Scientist: The site we want to cover on this target, a bacterial SUKH-3 domain-containing protein, sets a mixed problem. Tyrosines and a phenylalanine offer broad aromatic surface, but acidic side chains sit among them, and exposed strand backbone wants hydrogen-bonding partners. A binder has to satisfy all three at once. These are the two chains, starting with the target.
Target sequence: MYIKKLSREKQYLAFLQMAGWYEERKVDVSDYQTEAYNRYIKLTTKALNFIEEFTGLEPYIQFTYKDAGDEIFYDFDFNLNVEEASKCYSTKDYHAISKFAKEKCLCLGTLGYYYPGVLAISETGRLYLKHDYNDFVKEFLSMTEIIASELKTCDDLTAIRVAK
Starting 77-residue minibinder: SNKGLDQTAFLREAKDLFKKYGVSHDKGPQFRVAFQKLHKRNPDFKFSDALALVSAITDDKKLKEEFKEIAEKFGIN

Predicted starting complex, target first:
């Protein structure tokens, strides 16, 4: 899909739509609810609504941009599933999120393009992203803010597609 | 010839390798850009051409040995 003429906000929505997001999306998240129960994480309605809207997307969206006339591509990861999330709990990145948040957080999986970070959500619906190369935890209000932060160095976006 | 290379899968495995060895997050993209240009401009490139791009971002010998294994998996000679 050609996205060059879209506003930046619309480009980020196109990433989500290409990955299978749609208005009022609400997927079964019983696997995440079981994980939260087993870890003594009590999700608020706000946190649960986010999980229902944004988990289970296509894991890889290939995006292109122009760099001095050359078309370059990357994969944007939406590895937001329980299997990926379960692997994140033993990581230094999850422990940094937990220390920063000072409340229990559910791992959602990994997100981003180079090198994808651990995404987690607190009991109250606060979103945290941590990459292994950063000493700090990023906090966000929405998925589009997360995508904007991850793509801020990719100015001339041209196209997106589902990666194989 | 590397014309049929699954570049998406290959570059994804290379990214995972660079992350494993702590290659800085600005150096990995340099390889990804340079490799895509190499593949487009000379699809008959040899493994030594790809290794030269890795050598431009790291001196880690163990990383380079694992990179060779990835390249062999994808049919880069």
């Amino acid at each position: 899909m050609y996205i060059k003429k879209l506003s930046r906000e619309k480009q980020y929505l196109a990433f989500l739509q290409m990955a299978g997001w749609y208005e009022e999306r609400k997927v079964d998240v019983s696997d995440y609810q079981t994980e939260a129960y087993n870890r003594y994480i009590k999700l608020t309605t706000k946190a649960l609504n986010f999980i229902e809207e944004f988990t289970g997307l296509e894991p890889y969206i290939q995006f292109t941009y122009k760099d001095a006339g050359d078309e370059i591509f990357y994969d944007f990861d939406f590895n937001l599933n329980v299997e990926e999330a379960s692997k994140c709990y033993s990581t230094k990145d999850y422990h940094a999120i937990s220390k920063f948040a000072k409340e229990k957080c559910l791992c959602l999986g990994t997100l981003g393009y180079y090198y994808p970070g651990v995404l987690a959500i607190s009991e109250t619906g606060r979103l945290y992203l941590k990459h292994d190369y950063n000493d700090f935890v990023k906090e966000f209000l929405s998925m589009t803010e997360i995508i904007a932060s991850e793509l801020k160095t990719c100015d001339d976006l041209t196209a997106i597609r589902v990666a194989k | 010839s590397n014309k049929g290379l699954d570049q998406t899968a290959f570059l994804r495995e290379a990214k995972d390798l660079f992350k494993k060895y702590g290659v800085s997050h600005d150096k990995g993209p340099q390889f990804r850009v340079a490799f895509q240009k190499l593949h487009k401009r000379n699809p008959d490139f040899k493994f030594s051409d790809a290794l030269a791009l890795v050598s431009a971002i790291t001196d880690d010998k163990k990383l380079k040995e694992e990179f060779k294994e990835i390249a062999e998996k994808f049919g880069i000679n």

Colleague: Two binder helices do most of the work. On helix 1, Q7 and L11 pack on the target's F73, T8 hydrogen-bonds to its Q62, R12 pairs with its D75, and K15 and K19 lie against its tyrosines. On helix 2, H25, P29, R32, V33 and Q36 cover a path from the target's Y133 and Y115 to its I72 and F73, while K37 and R41 form salt bridges with its D70. Keep in mind that both the structures and the verdicts below are computed, by modelling each complex and judging its interface; none of it is measured.

Scientist: Begin with R12Q on helix 1. The arginine makes a salt bridge with the target's D75. What happens when glutamine replaces it?

Colleague: The mutation is strongly disfavored by the calculation, so the starting design remains the current lead. The model no longer places the complex with confidence, so there are no new contacts to read. Glutamine is polar but uncharged, and losing the charge pairing with D75 is a likely reason.

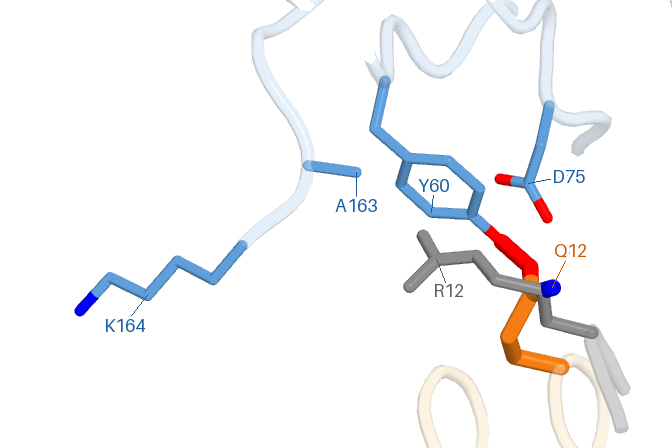
R12Q in close-up, with the old side chain gray, the new one orange and target residues Y60, D75, A163 and K164 blue. Each close-up shows one of several predicted models, with close polar atoms joined by dashes; a bond that most other predictions lack is treated as absent in the text.

Scientist: Next is H25K, at the start of helix 2. The histidine packs on the target's Y115 and Y133.

Colleague: That one is strongly disfavored too, and H25 stays. Again the predicted complex has no trustworthy arrangement. Lysine brings a flexible, charged chain where a flat aromatic ring had been, which may suit two tyrosines less well.

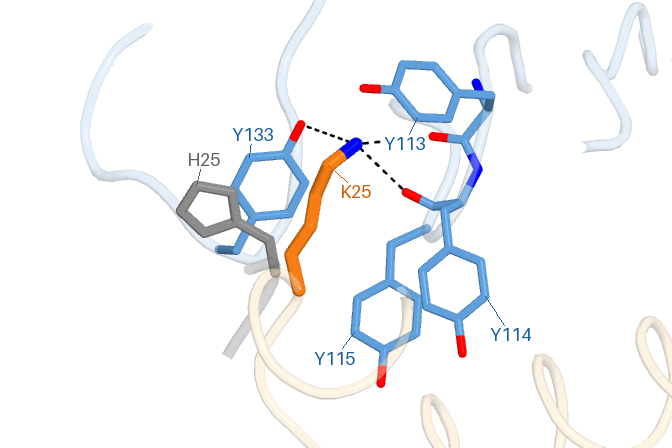
H25K in close-up, with target residues Y113, Y114, Y115 and Y133.

Scientist: Then Q36N, further along helix 2. Here the glutamine packs on the target's I72 and F73, and its side chain hydrogen-bonds to the backbone of F73.

Colleague: The calculation comes down heavily against it, and the lead is unchanged. No dependable pose emerges. Asparagine has the same amide group on a shorter chain, so reach may be the problem.

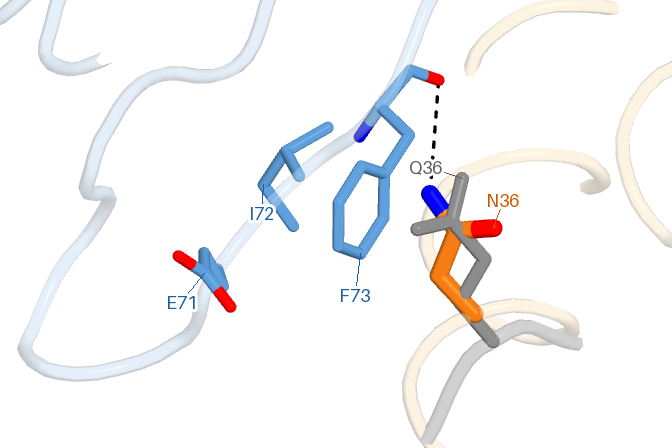
Q36N in close-up, with target residues E71, I72 and F73.

Scientist: What about G28E? The glycine's own backbone hydrogen-bonds to the target's Y114.

Colleague: Strongly disfavored; G28 is kept. The model loses its confidence in how the chains dock. Glycine has no side chain, and glutamate adds both bulk and negative charge at a close contact. This round can't separate the two.

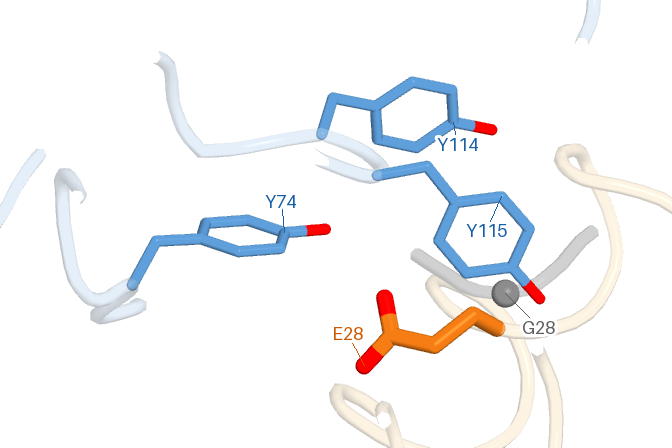
G28E in close-up, with target residues Y74, Y114 and Y115.

Scientist: Back to position 36 with Q36K, which puts a longer, charged side chain where Q36 touches I72 and F73 of the target.

Colleague: It is disfavored by a wide margin, and the lead keeps its glutamine. The docking is left unresolved. Lysine lacks the amide, which is a plausible reason, though without a reliable pose the contacts can't confirm it.

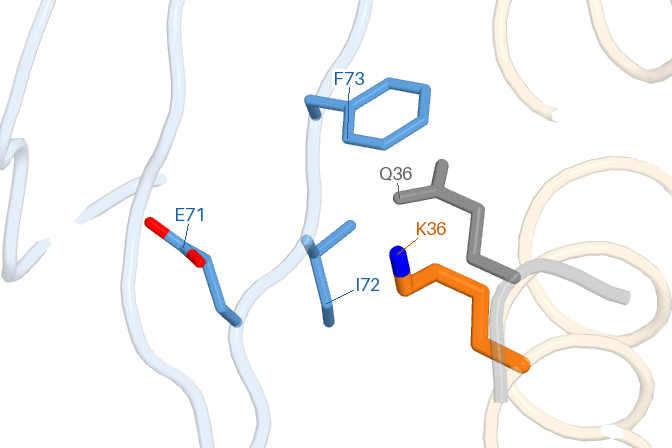
Q36K in close-up, with target residues E71, I72 and F73.

Scientist: And Q36Y at the same place? It offers an aromatic ring to the target's I72 and F73, plus a hydroxyl that could still hydrogen-bond.

Colleague: The predictions reject it just as firmly, so Q36 remains. There is no confident interface to inspect. Tyrosine is much bulkier than glutamine, and its hydroxyl may not stand in for the amide.

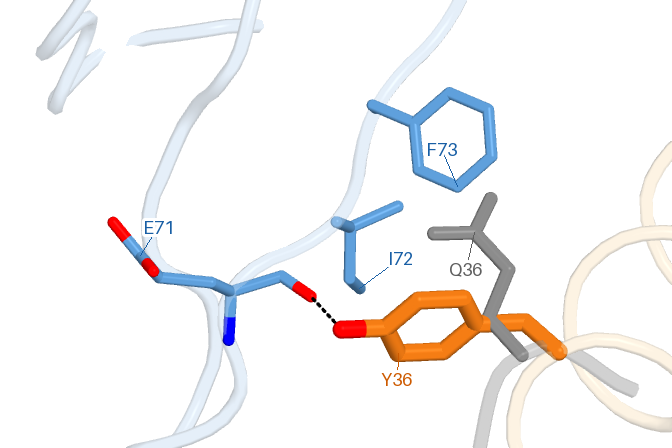
Q36Y in close-up, with target residues E71, I72 and F73.

Scientist: Let's return to H25, the residue against the target's Y115 and Y133. The mutation is H25N, smaller and uncharged.

Colleague: It is strongly disfavored, leaving the current lead as it was. The predicted binding arrangement becomes unreliable. Asparagine is polar but has no ring, so lost aromatic surface is a reasonable inference, and it fits the lysine result as well.

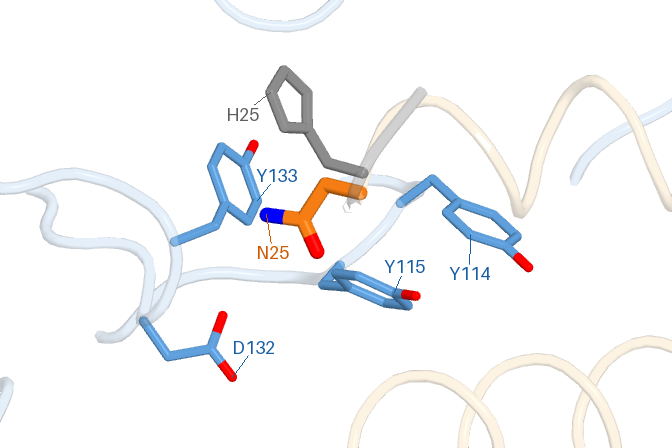
H25N in close-up, laid onto the earlier design's pose, with target residues Y114, Y115, D132 and Y133.

Scientist: R12V swaps the arginine that pairs with the target's D75 for a small hydrophobic residue.

Colleague: A large loss by the calculation, so R12 stays. The model can't commit to a pose. Valine can't form a salt bridge, and neither can glutamine, so both results fit a need for positive charge opposite D75.

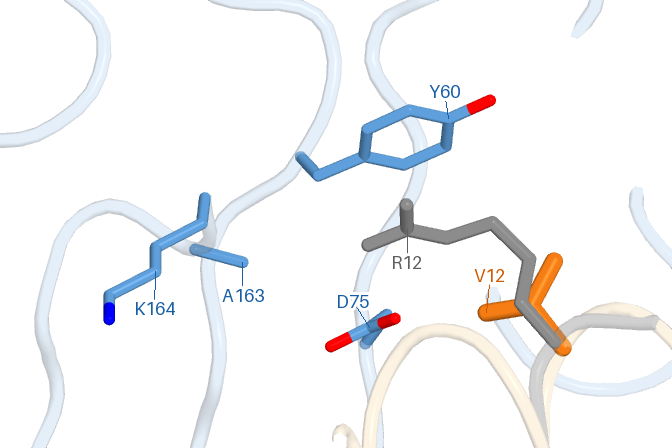
R12V in close-up, laid onto the earlier design's pose, with target residues Y60, D75, A163 and K164.

Scientist: Now R32Q, in the middle of helix 2. The arginine's side chain hydrogen-bonds to the backbone of the target's F73 and packs on its Y74.

Colleague: This mutation is strongly favored by the calculation and becomes the current lead. Q32 keeps the hydrogen bond to F73's backbone and the packing on Y74, and adds packing on the target's Y114. A neutral amide may suit this tyrosine-lined spot better than a full charge.

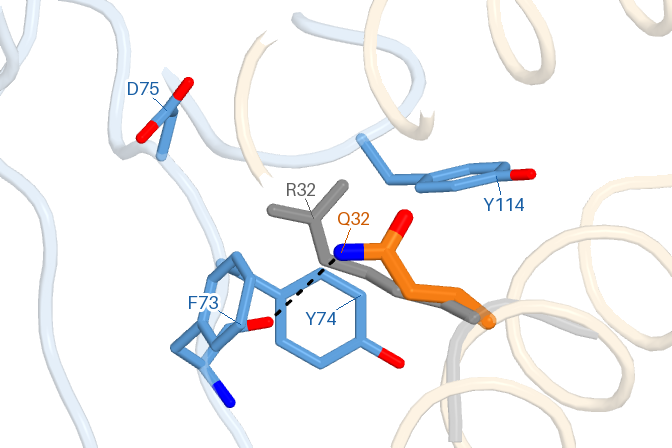
R32Q in close-up, with target residues F73, Y74, D75 and Y114.

Scientist: With Q32 in the lead, the next round is Q32K. The glutamine now hydrogen-bonds to F73's backbone and packs on Y74 and Y114 of the target.

Colleague: It is strongly disfavored, so Q32 holds. K32 still packs on both tyrosines, but the hydrogen bond to F73 is gone. That loss is the likeliest reason, since the packing partners are the same.

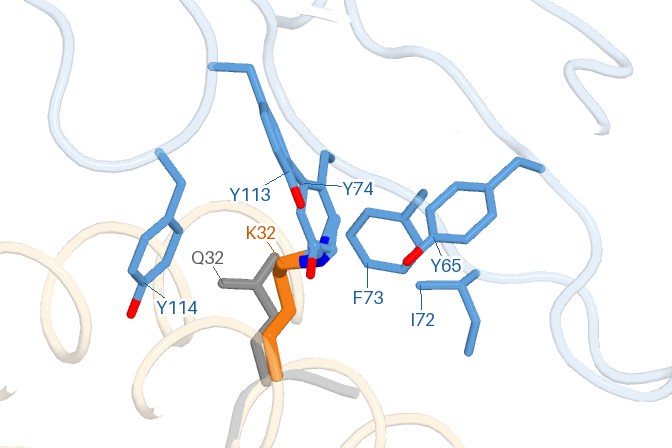
Q32K in close-up, with target residues Y65, I72, F73, Y74, Y113 and Y114.

Scientist: Position 36 again, this time with Q36F. In this lead, Q36 packs on the target's F73 and hydrogen-bonds to its backbone.

Colleague: The verdict is heavily negative, and the lead doesn't move. No pose can be trusted here. Phenylalanine could offer ring-to-ring contact, but it has no polar group to replace the glutamine's hydrogen bond.

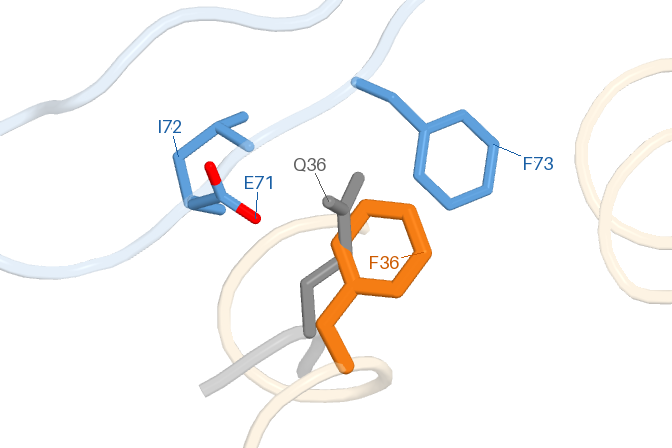
Q36F in close-up, with target residues E71, I72 and F73.

Scientist: P29Q sits one turn before Q32 on helix 2. In the current lead, the proline packs on the target's Y114.

Colleague: The calculation strongly favors it, and the lead now carries both Q29 and Q32. Q29 hydrogen-bonds to the target's Y74 and packs on Y74 and Y114, while the binder's H25 gains packing on Y114. Probably the amide helps by adding a polar partner for a tyrosine that proline's side chain can't hydrogen-bond.

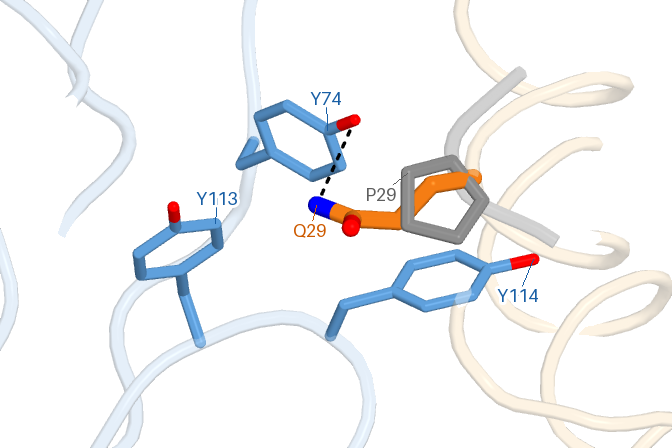
P29Q in close-up, with target residues Y74, Y113 and Y114.

Scientist: Does Q29K change anything? It keeps a long polar chain at the spot where Q29 bonds to Y74 and packs on Y74 and Y114.

Colleague: It is neither favored nor disfavored, so Q29 is retained. K29 hydrogen-bonds to the target's Y113 instead of Y74 and packs on all three tyrosines. Elsewhere, R12 gains packing on the target's Y60, and K19's backbone gains a hydrogen bond to Y115. One polar contact seems to stand in for another.

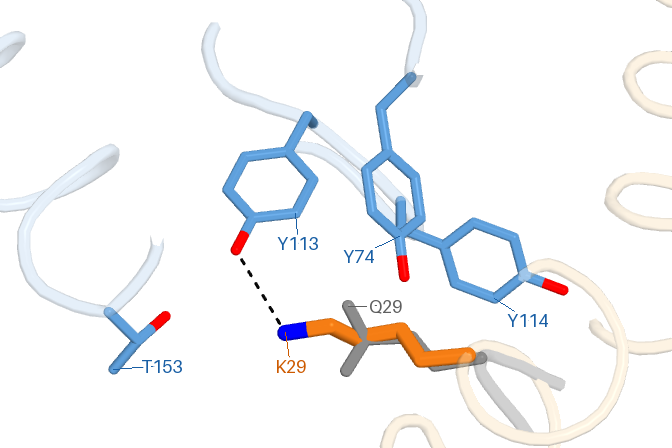
Q29K in close-up, with target residues Y74, Y113, Y114 and T153.

Scientist: V33P is another helix 2 mutation. The valine packs on the target's I72.

Colleague: Strongly disfavored, and V33 stays. P33 still touches I72, but Q29's hydrogen bond to Y74 disappears. Proline is a poor fit inside a helix, so the harm may come through the binder's own shape rather than the contact at 33.

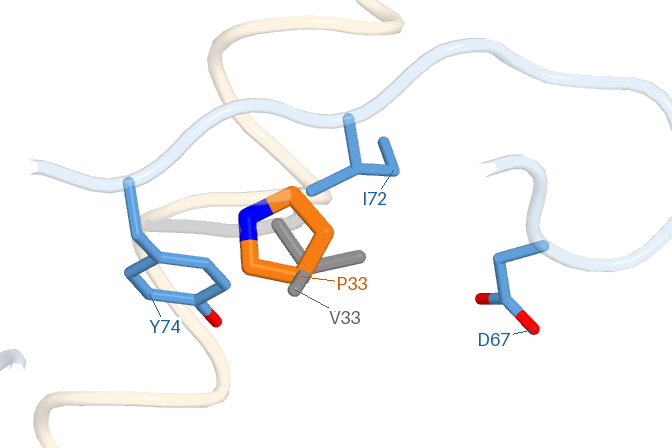
V33P in close-up, with target residues D67, I72 and Y74.

Scientist: Consider Q36M, a chain of similar length without the amide. In the current lead, Q36 packs on the target's I72 and F73 and hydrogen-bonds to F73's backbone.

Colleague: The calculation disfavors it strongly, and Q36 is kept. This time the contacts are readable: M36 packs on the same two residues, and K19's backbone gains a hydrogen bond to Y115, yet the bond to F73 is lost. Packing alone doesn't appear to be enough.

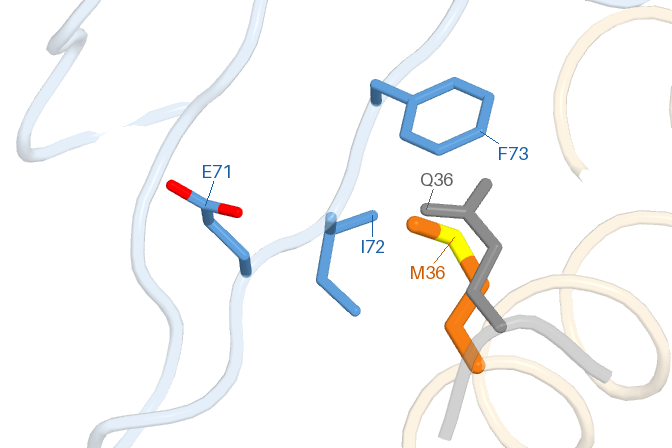
Q36M in close-up, with target residues E71, I72 and F73.

Scientist: G28M puts an uncharged side chain on the glycine whose backbone bonds to the target's Y114.

Colleague: It fares very badly in the predictions, so the glycine remains. The complex has no confident placement. Methionine carries no charge, so added size is the simplest explanation shared with glutamate.

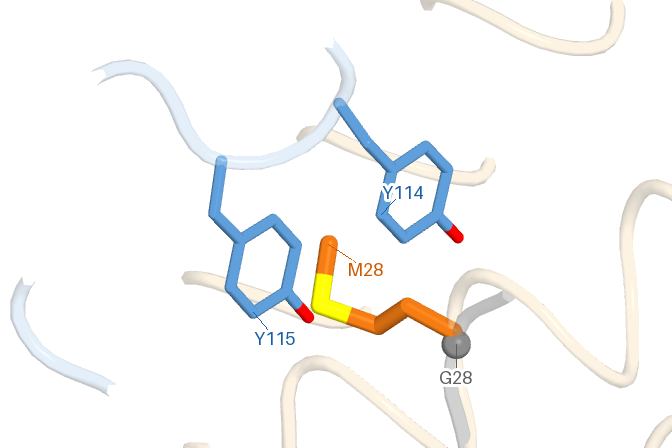
G28M in close-up, laid onto the earlier design's pose, with target residues Y114 and Y115.

Scientist: And S24V, in the loop just before helix 2? The serine has only marginal contact with the target's Y115.

Colleague: The calculation is indifferent, and S24 stays in the lead. V24 makes the same marginal contact, though R12 picks up packing on the target's Y60. A side chain this peripheral probably has little to gain or lose.

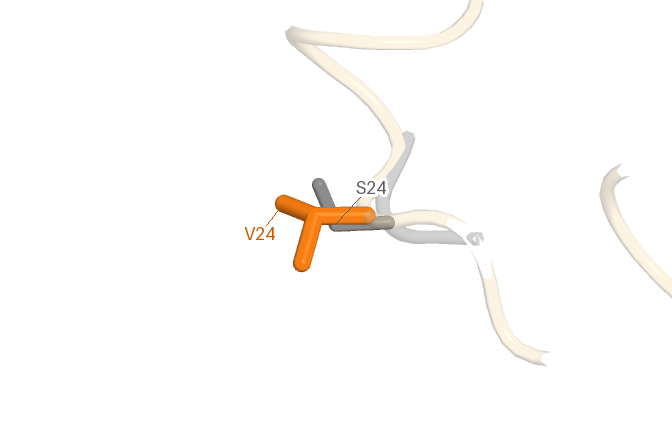
S24V in close-up, with no target residue near enough to be drawn.

Scientist: So which design stands at the end?

Colleague: The one carrying R32Q and P29Q, which is strongly favored over the starting design, with a confidently predicted interface.
Final design: SNKGLDQTAFLREAKDLFKKYGVSHDKGQQFQVAFQKLHKRNPDFKFSDALALVSAITDDKKLKEEFKEIAEKFGIN

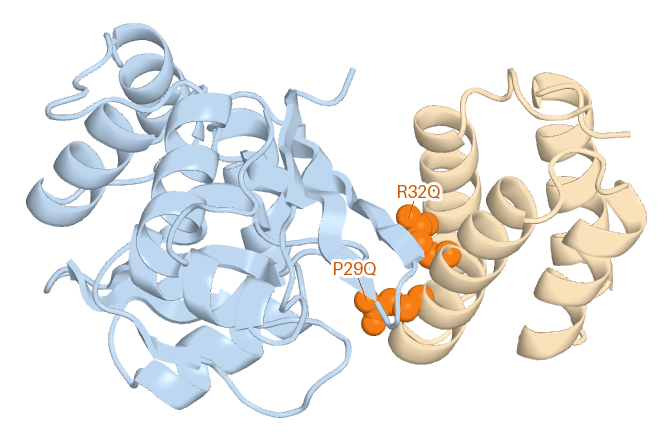
The whole final complex, with the target pale blue, the binder pale orange and the side chains that differ from the start shown as orange spheres.

Scientist: What does this target want from a binder, then?

Colleague: The predictions favor a positive charge at R12 to meet the target's D75, and an aromatic residue at H25 beside its tyrosines. They favor glycine at 28, where both larger side chains tried fare badly. At 32 and 36, they favor glutamine, whose side chain can hydrogen-bond to F73's backbone while packing nearby. Arginine at 32 makes that bond too, but ranks well below glutamine. Position 29 is more tolerant: glutamine and lysine, each able to reach a tyrosine with a hydrogen bond, come out about level, and glutamine clearly beats proline.

Scientist: And what should be avoided?

Colleague: Avoid trading the amide at 36 for grease, a ring or a charge, or shortening it; all five replacements are strongly disfavored. Avoid proline at 33 within helix 2, and don't expect much from position 24. K37 and R41 make salt bridges with the target's acids, and L11 packs on F73, so keeping them is sensible, but no round tests them. Whether any of these designs really binds is still unknown.